Mutating a minibinder against a bacterial SGNH esterase domain protein

The target is an SGNH hydrolase-type esterase domain-containing protein from bacteria.

Target sequence: MERVRSLLASKTPVKWLFYGDSITHGALHTFGQRDYTQLFTERVRYEMGRCNDLILNSAISGNSTEHLLSGFDWRAGEFRPHAAFLMIGMNDCSTTRTPRIDPDAFRKNLNQLADRFAAMNTVTVLQTTCPILPGGAPDREGTLPLYMEIIRQVARERTLPLIDHYAWWQQQADRHYYWMSNTFHPNGFGHLAFAHYLFRELGIFDAASRTCRLFQP

Starting binder sequence: MELSDYELMYLGQIVLEAYIYLKYHPPDDDEGMDILEEIAKEIQKRGPKESIVFEQLKHIRKR

Folding the sequences together gives this model.
């Protein structure tokens, strides 16, 4: 986390990448509300005065770690970010998607992504996902905890910064039900929860700022 | 009325937000929350299998 905080304190422009799937893509699940990458953009470029920073959200709905590896050159490499926030695993943990990405393959793919970012001197920030609400995702509900633990293990083993949304959301005593568009996609309130936790972990949360004062049920 | 899956999910979000508002600013009776729960039940019945708005309202009410 020290390297990320140094970038935020830098007097030079920083390029920030958000890389992942539908949870980061936001798309229709926010119903016109800002996703957490848009909230990060407003916080950093406007409220903090870093107006020359560039933020790219190159996440694509439906992606797994294999799609992120396959698309890396265009979606990450061409941008050459100083920092990349990687949130992936909700599709990888599915037991019914083909091809199957088992836990060993998921770990291997995460390490390959980290290697590619390191080769560009990019700070890789790993993120766990939101939890799943019971019901509409039976193919993922039983496996997701293991895949989130693999993210923690990779972060620990590589000494990468980790933003553990999964653990924090589980501590919120069913507020999780306020935050979901469906069983595993956050709504606008869920994206706000991601943003606020991200800001706290980065040391940029400010209770006086407009993004940090948004109503969070 | 005929609503697409997207329109049903969007309406579900509107119902959720209205329900959360009533939770945080409770009126003297439960009539509005009861009405929103019935609407949520119908949305979930008609909507895609991923629709959970009625289950969401039930959990919110218990808190």
């Amino acid at each position: 986390m020290e390297r990320v905080r140094s970038l935020l304190a830098s007097k030079t422009p920083v390029k920030w990448l958000f890389y992942g799937d539908s949870i980061t893509h936001g798309a229709l699940h926010t119903f016109g509300q800002r996703d957490y990458t848009q909230l990060f953009t407003e916080r950093v470029r406007y409220e903090m005065g870093r107006c020359n920073d560039l933020i790219l959200n190159s996440a694509i709905s439906g992606n797994s770690t294999e799609h992120l590896l396959s698309g890396f050159d265009w979606r990450a490499g061409e941008f050459r970010p100083h920092a990349a926030f990687l949130m992936i695993g909700m599709n990888d943990c599915s037991t019914t998607r083909t091809p199957r990405i088992d836990p060993d393959a998921f770990r291997k793919n995460l390490n390959q992504l980290a290697d590619r970012f390191a080769a560009m001197n990019t700070v890789t920030v790993l993120q766990t996902t939101c939890p799943i609400l019971p019901g509409g995702a039976p193919d993922r509900e039983g496996t997701l905890p293991l895949y989130m633990e693999i993210i923690r293990q990779v972060a620990r083993e590589r000494t990468l910064p980790l933003i553990d949304h999964y653990a924090w959301w589980q501590q919120q005593a069913d507020r999780h039900y306020y935050w979901m568009s469906n069983t595993f996609h956050p709504n606008g309130f869920g994206h706000l929860a991601f943003a606020h936790y991200l800001f706290r972990e980065l040391g940029i949360f400010d209770a006086a700022s407009r993004t940090c004062r948004l109503f969070q049920p | 009325m005929e609503l697409s899956d997207y329109e049903l999910m969007y309406l579900g979000q509107i119902v959720l937000e209205a329900y959360i508002y009533l939770k945080y600013h409770p009126p003297d009776d439960d009539e509005g929350m009861d009405i929103l729960e019935e609407i949520a039940k119908e949305i979930q019945k008609r909507g895609p299998k991923e629709s959970i708005v009625f289950e969401q309202l039930k959990h919110i009410r218990k808190r």

However plausible they look, the structures and binding effects described here are computed predictions, not measurements.

1. Q: Does Q56G cost us anything in binding to the target? A: Yes, predicted binding drops. In the binder's third helix, Q56 hydrogen-bonds to the backbone of target Y177 and M180. Glycine has no side chain to reach those groups, which probably explains the loss, though the variant cannot be placed reliably on the target. The starting sequence remains the working design.

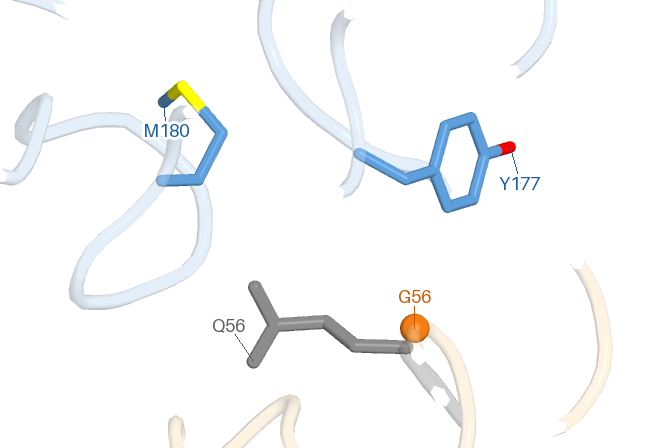
Q56G beside target Y177 and M180, with the old side chain in gray, the new residue in orange and the target's residues in blue. Dashes in these pictures mark polar contacts in a single prediction; only those that persist from model to model count as bonds in the text.

2. Q: With Y10E, does the binder hold the target more firmly? A: No, it is predicted to hold about as firmly as before. Y10, in the binder's first helix, rests against target F31 and hydrogen-bonds to its backbone. Glutamate keeps the contact but drops the hydrogen bond, suggesting that neither this bond nor the tyrosine ring is essential. The mutation is not kept.

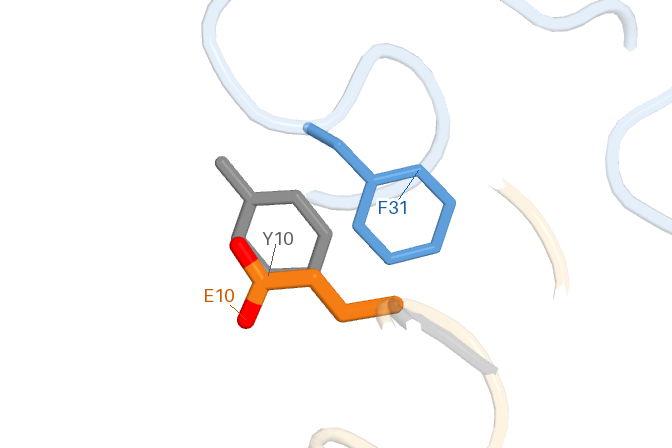
Y10E shown with target F31.

3. Q: True or false: K49T weakens the binder. A: False; its computed binding barely shifts. Lysine and threonine alike only graze target G136 from a binder loop, so there seems little to lose. Binder Q56 picks up a contact with target L133, without evident benefit. K49 stays.

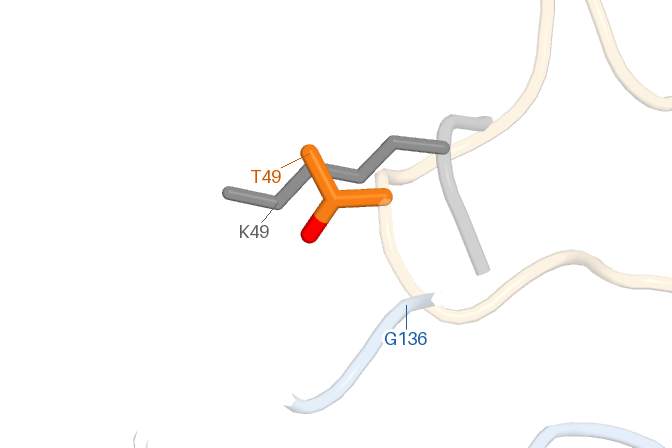
K49T shown with target G136.

4. Q: Should I expect R63K to leave binding intact, or change it? A: Expect it to stay intact. R63, the binder's last residue, lies against target D174 and hydrogen-bonds to target Y178 and the A173 backbone. Lysine stays against D174 and trades those bonds for a salt bridge to it, while binder I20 loses touch with target F215. Gains and losses may roughly cancel, and the working design is unchanged.

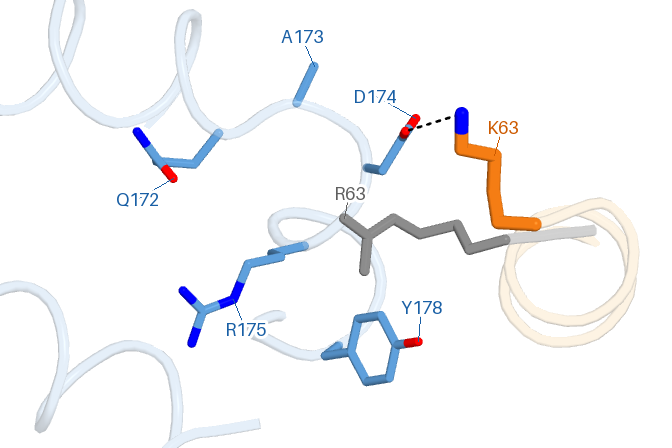
R63K among target A173, D174, R175 and Y178.

5. Q: Does M9E cost us any binding? A: No, it is predicted to gain binding. Methionine and glutamate both sit against target F31 from the binder's first helix. Elsewhere, binder Q56 meets target L133 and binder I20 parts from target F215, but each shift has already appeared in a neutral round. Glutamate may suit the nearby polar target residues H29, S181 and N182, although this round's contacts do not explain the gain. M9E joins the working design.

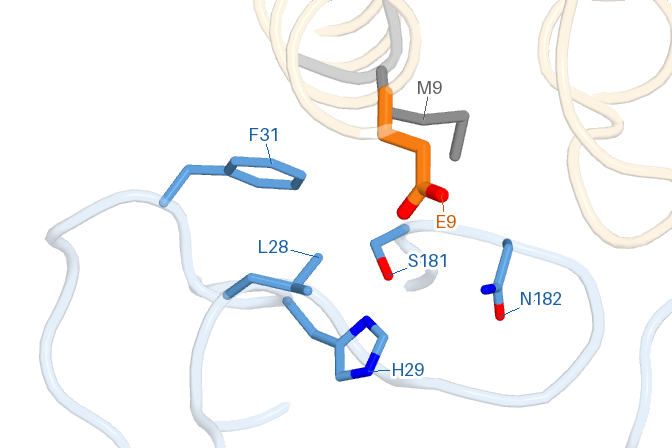
M9E with target L28, H29, F31, S181 and N182.

6. Q: If the binder carries H59W, is its grip any firmer? A: No, the predicted grip is far weaker. H59, in the binder's third helix, leans on target Y177. The tryptophan variant yields no dependable bound structure, so its contacts are unknown. One possibility is that the larger double ring does not fit where histidine does. H59 is retained.

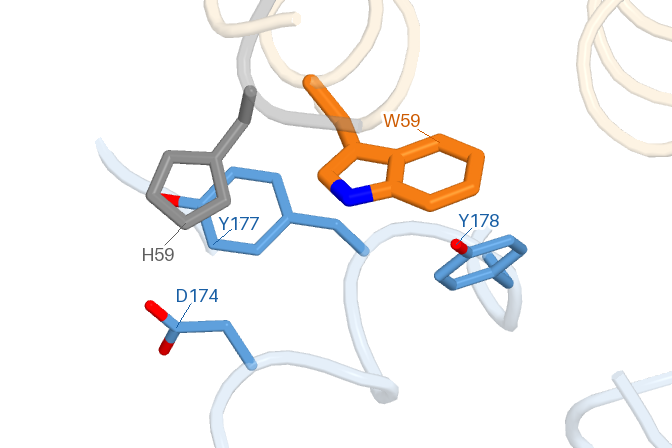
H59W laid onto the earlier design's pose, with target D174, Y177 and Y178.

7. Q: True or false: Q56I makes for a weaker binder. A: True, it is modelled as weaker. Binder Q56 now touches target L133 as well as bonding to the backbone of Y177 and M180. Isoleucine might suit a leucine neighbour, but its side chain cannot form hydrogen bonds, and the variant's placement is uncertain. Since glycine also loses ground here, the glutamine amide is probably what counts. Q56 stays.

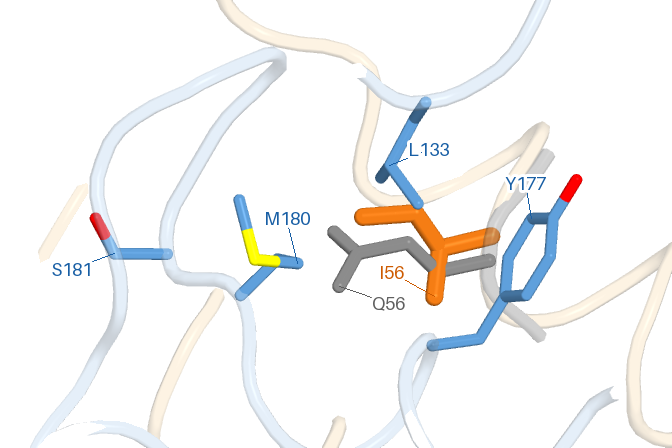
Q56I with target L133, Y177, M180 and S181.

8. Q: Should I expect S51F to preserve binding, or alter it? A: Alter it, for the better according to the prediction. Serine and phenylalanine both merely brush target N182 from a binder loop. The differences lie elsewhere: binder E9 gains hydrogen bonds to target H29, S181 and N182, while binder Y24, I52 and R63 lose contact with target F215, N182 and D174, respectively. The benefit may be indirect, through a small change in how the binder sits. S51F is carried forward with M9E.

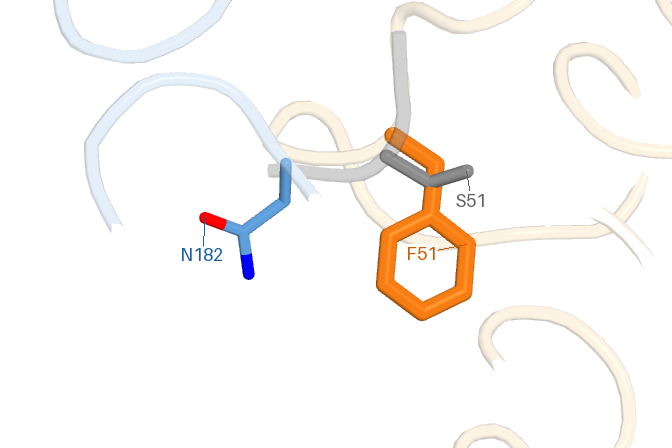
S51F shown with target N182.

9. Q: Is there a binding cost to I52N? A: Yes, a large predicted one. I52, in the binder's third helix, nestles against target L133 and T183. With asparagine, no trustworthy arrangement of the complex emerges. A polar amide is likely a poor substitute for a branched hydrophobic side chain next to the target's leucine. The mutation is dropped.

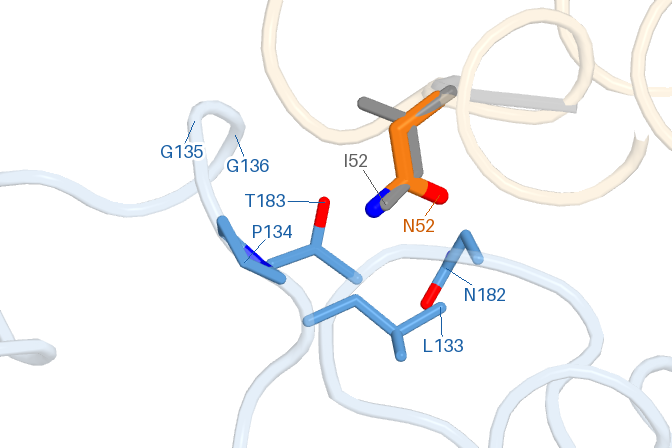
I52N with target L133, G135, N182 and T183.

10. Q: Given K49P, does the binder hold on more tightly? A: No, the modelled hold is much the same. Proline, like lysine, only skims target G135 and G136. The binder loop appears to tolerate both the lost charge and a more constrained backbone. The working design keeps K49.

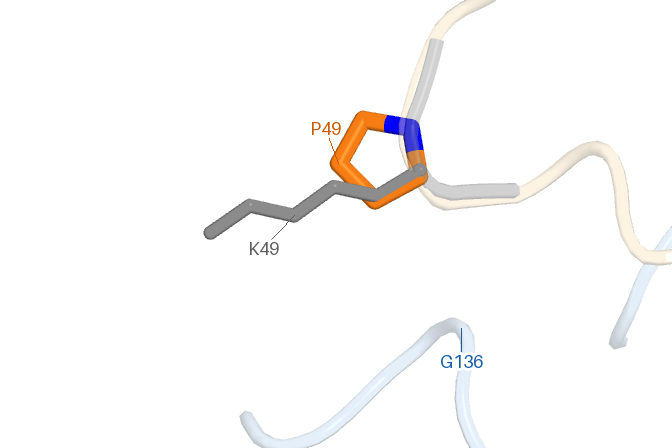
K49P shown with target G136.

11. Q: True or false: K49D weakens binding to the target. A: False; predicted binding hardly moves. Aspartate keeps the same glancing contact with target G135 and G136, and binder Y24 regains its contact with target F215. Even reversing the charge has little effect, which fits a side chain at the fringe of the interface. The mutation is not adopted.

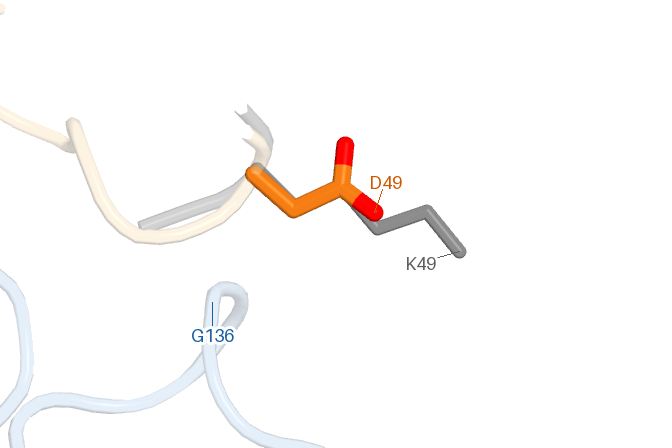
K49D shown with target G136.

12. Q: Should I expect L16K to leave binding as it is, or change it? A: Expect a change, much for the worse. L16, in the binder's first helix, makes only light contact with target Y178, M180 and N187. Lysine adds hydrogen bonds to the backbone of target M180 and S181, but these may not repay the cost of pulling a charge out of water. Binder R63 also comes up against the like-charged target R175, and binder Y24 loses target P217. L16 stays.

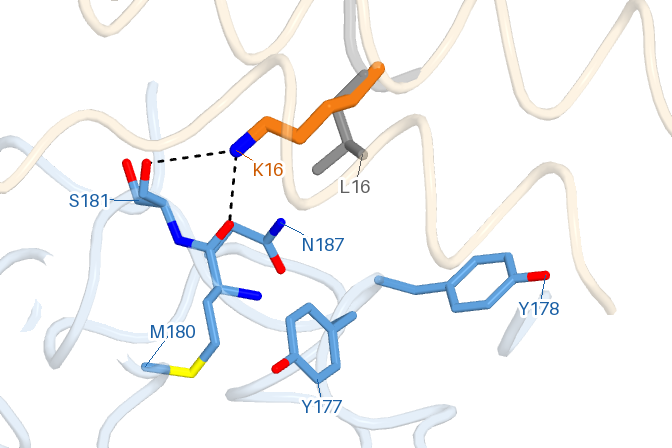
L16K with target Y178, M180, S181 and N187.

13. Q: Does E50F cost us anything at the target? A: Yes, computed binding falls sharply. E50, in a binder loop, lies along target N182 and T183 and shares a backbone-to-backbone hydrogen bond with T183. Phenylalanine finds no lasting contact, and binder E9 loses its bonds to target H29, S181 and N182. New contacts from binder F51 to target G135 and binder I52 to target N182 do not compensate. The loop probably shifts, unsettling the neighbouring polar network. E50 is retained.

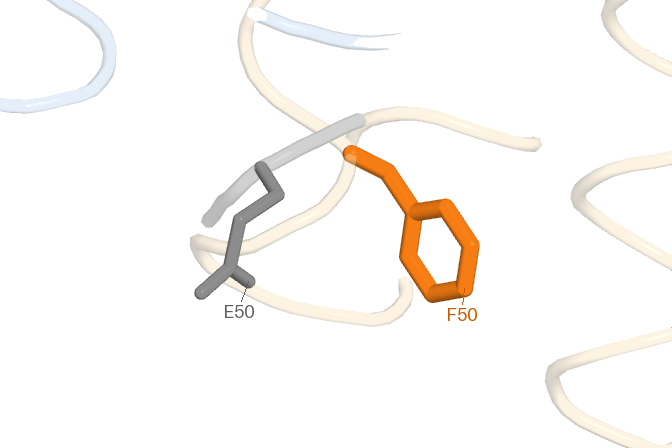
E50F with the old binder laid onto the new pose and no target residue near enough to draw.

14. Q: With E9G in place, is the target held more firmly? A: No, less firmly in the prediction. Binder E9 hydrogen-bonds to target H29, S181 and N182 and rests on F31. Glycine gives up those bonds and scarcely reaches F31, and it may also loosen the first helix. With methionine faring worse too, glutamate seems to offer a useful mix of reach and polarity. E9 stays.

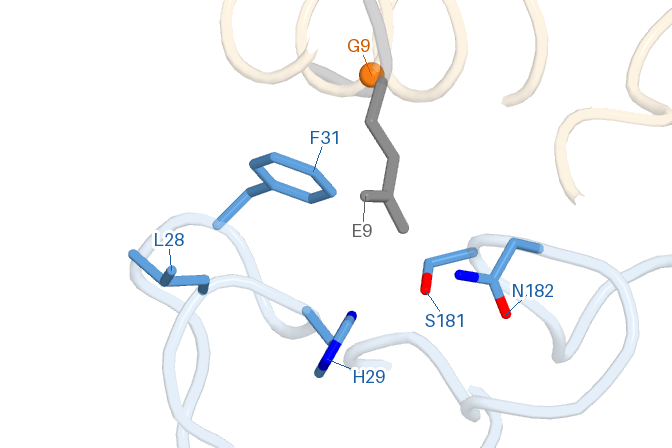
E9G with target L28, H29, F31, S181 and N182.

15. Q: True or false: R63I makes the binder weaker. A: False, it is predicted to become stronger. In the working design, R63 hydrogen-bonds to the backbone of target A173, whereas isoleucine settles against target D174. Removing a positive charge near target R175 may help, which would fit the lack of gain with lysine, but the contacts alone do not establish the cause. R63I is kept.

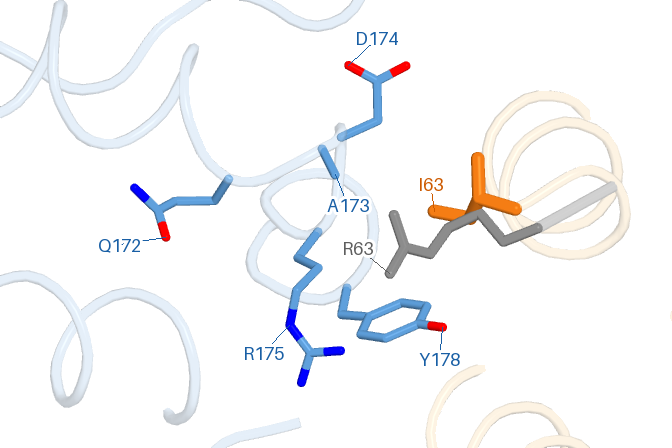
R63I among target A173, D174, R175 and Y178.

The best design overall is M9E+S51F+R63I. It is predicted to bind far better than the starting design, and its interface is modelled with confidence.

Final binder sequence: MELSDYELEYLGQIVLEAYIYLKYHPPDDDEGMDILEEIAKEIQKRGPKEFIVFEQLKHIRKI

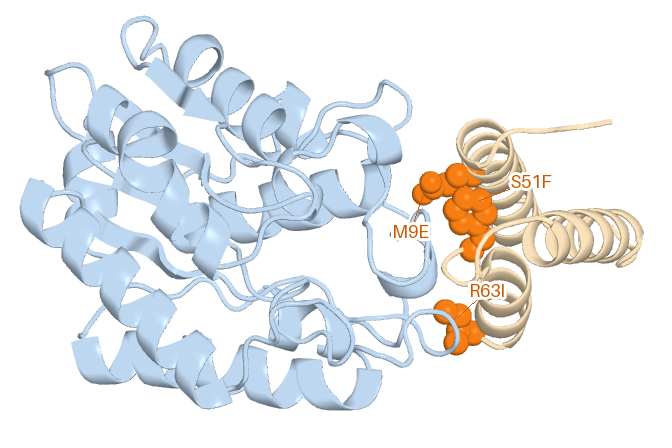
The whole final complex, with the target in pale blue, the binder in pale orange and the side chains of M9E+S51F+R63I as orange spheres.

Against this target, the predictions favor polar side chains that reach specific partners. These are glutamate at binder position 9 for target H29, S181 and N182, glutamate at 50 beside target N182 and T183, and glutamine at 56 for the backbone of target Y177 and M180. They also favor hydrophobic isoleucine at 52 against target L133, leucine over lysine at 16, and histidine over tryptophan at 59 beside target Y177. Phenylalanine at 51 seems to help indirectly, and isoleucine is preferred to a positive side chain at 63.

The rest of the modelled interface is largely untested. Binder Y6 covers target L28 and F31, binder Q13 bonds to target N187, and binder E17, I20, Y24 and I60 together cover target Y177, Y178, F189, F215 and P217. Binder position 49 tolerates every replacement tried, and position 10 accepts glutamate.

The predictions argue against glycine at binder position 9, losing the amide at 56, a positive charge at 16, a polar residue at 52, and bulky rings at 50 or 59.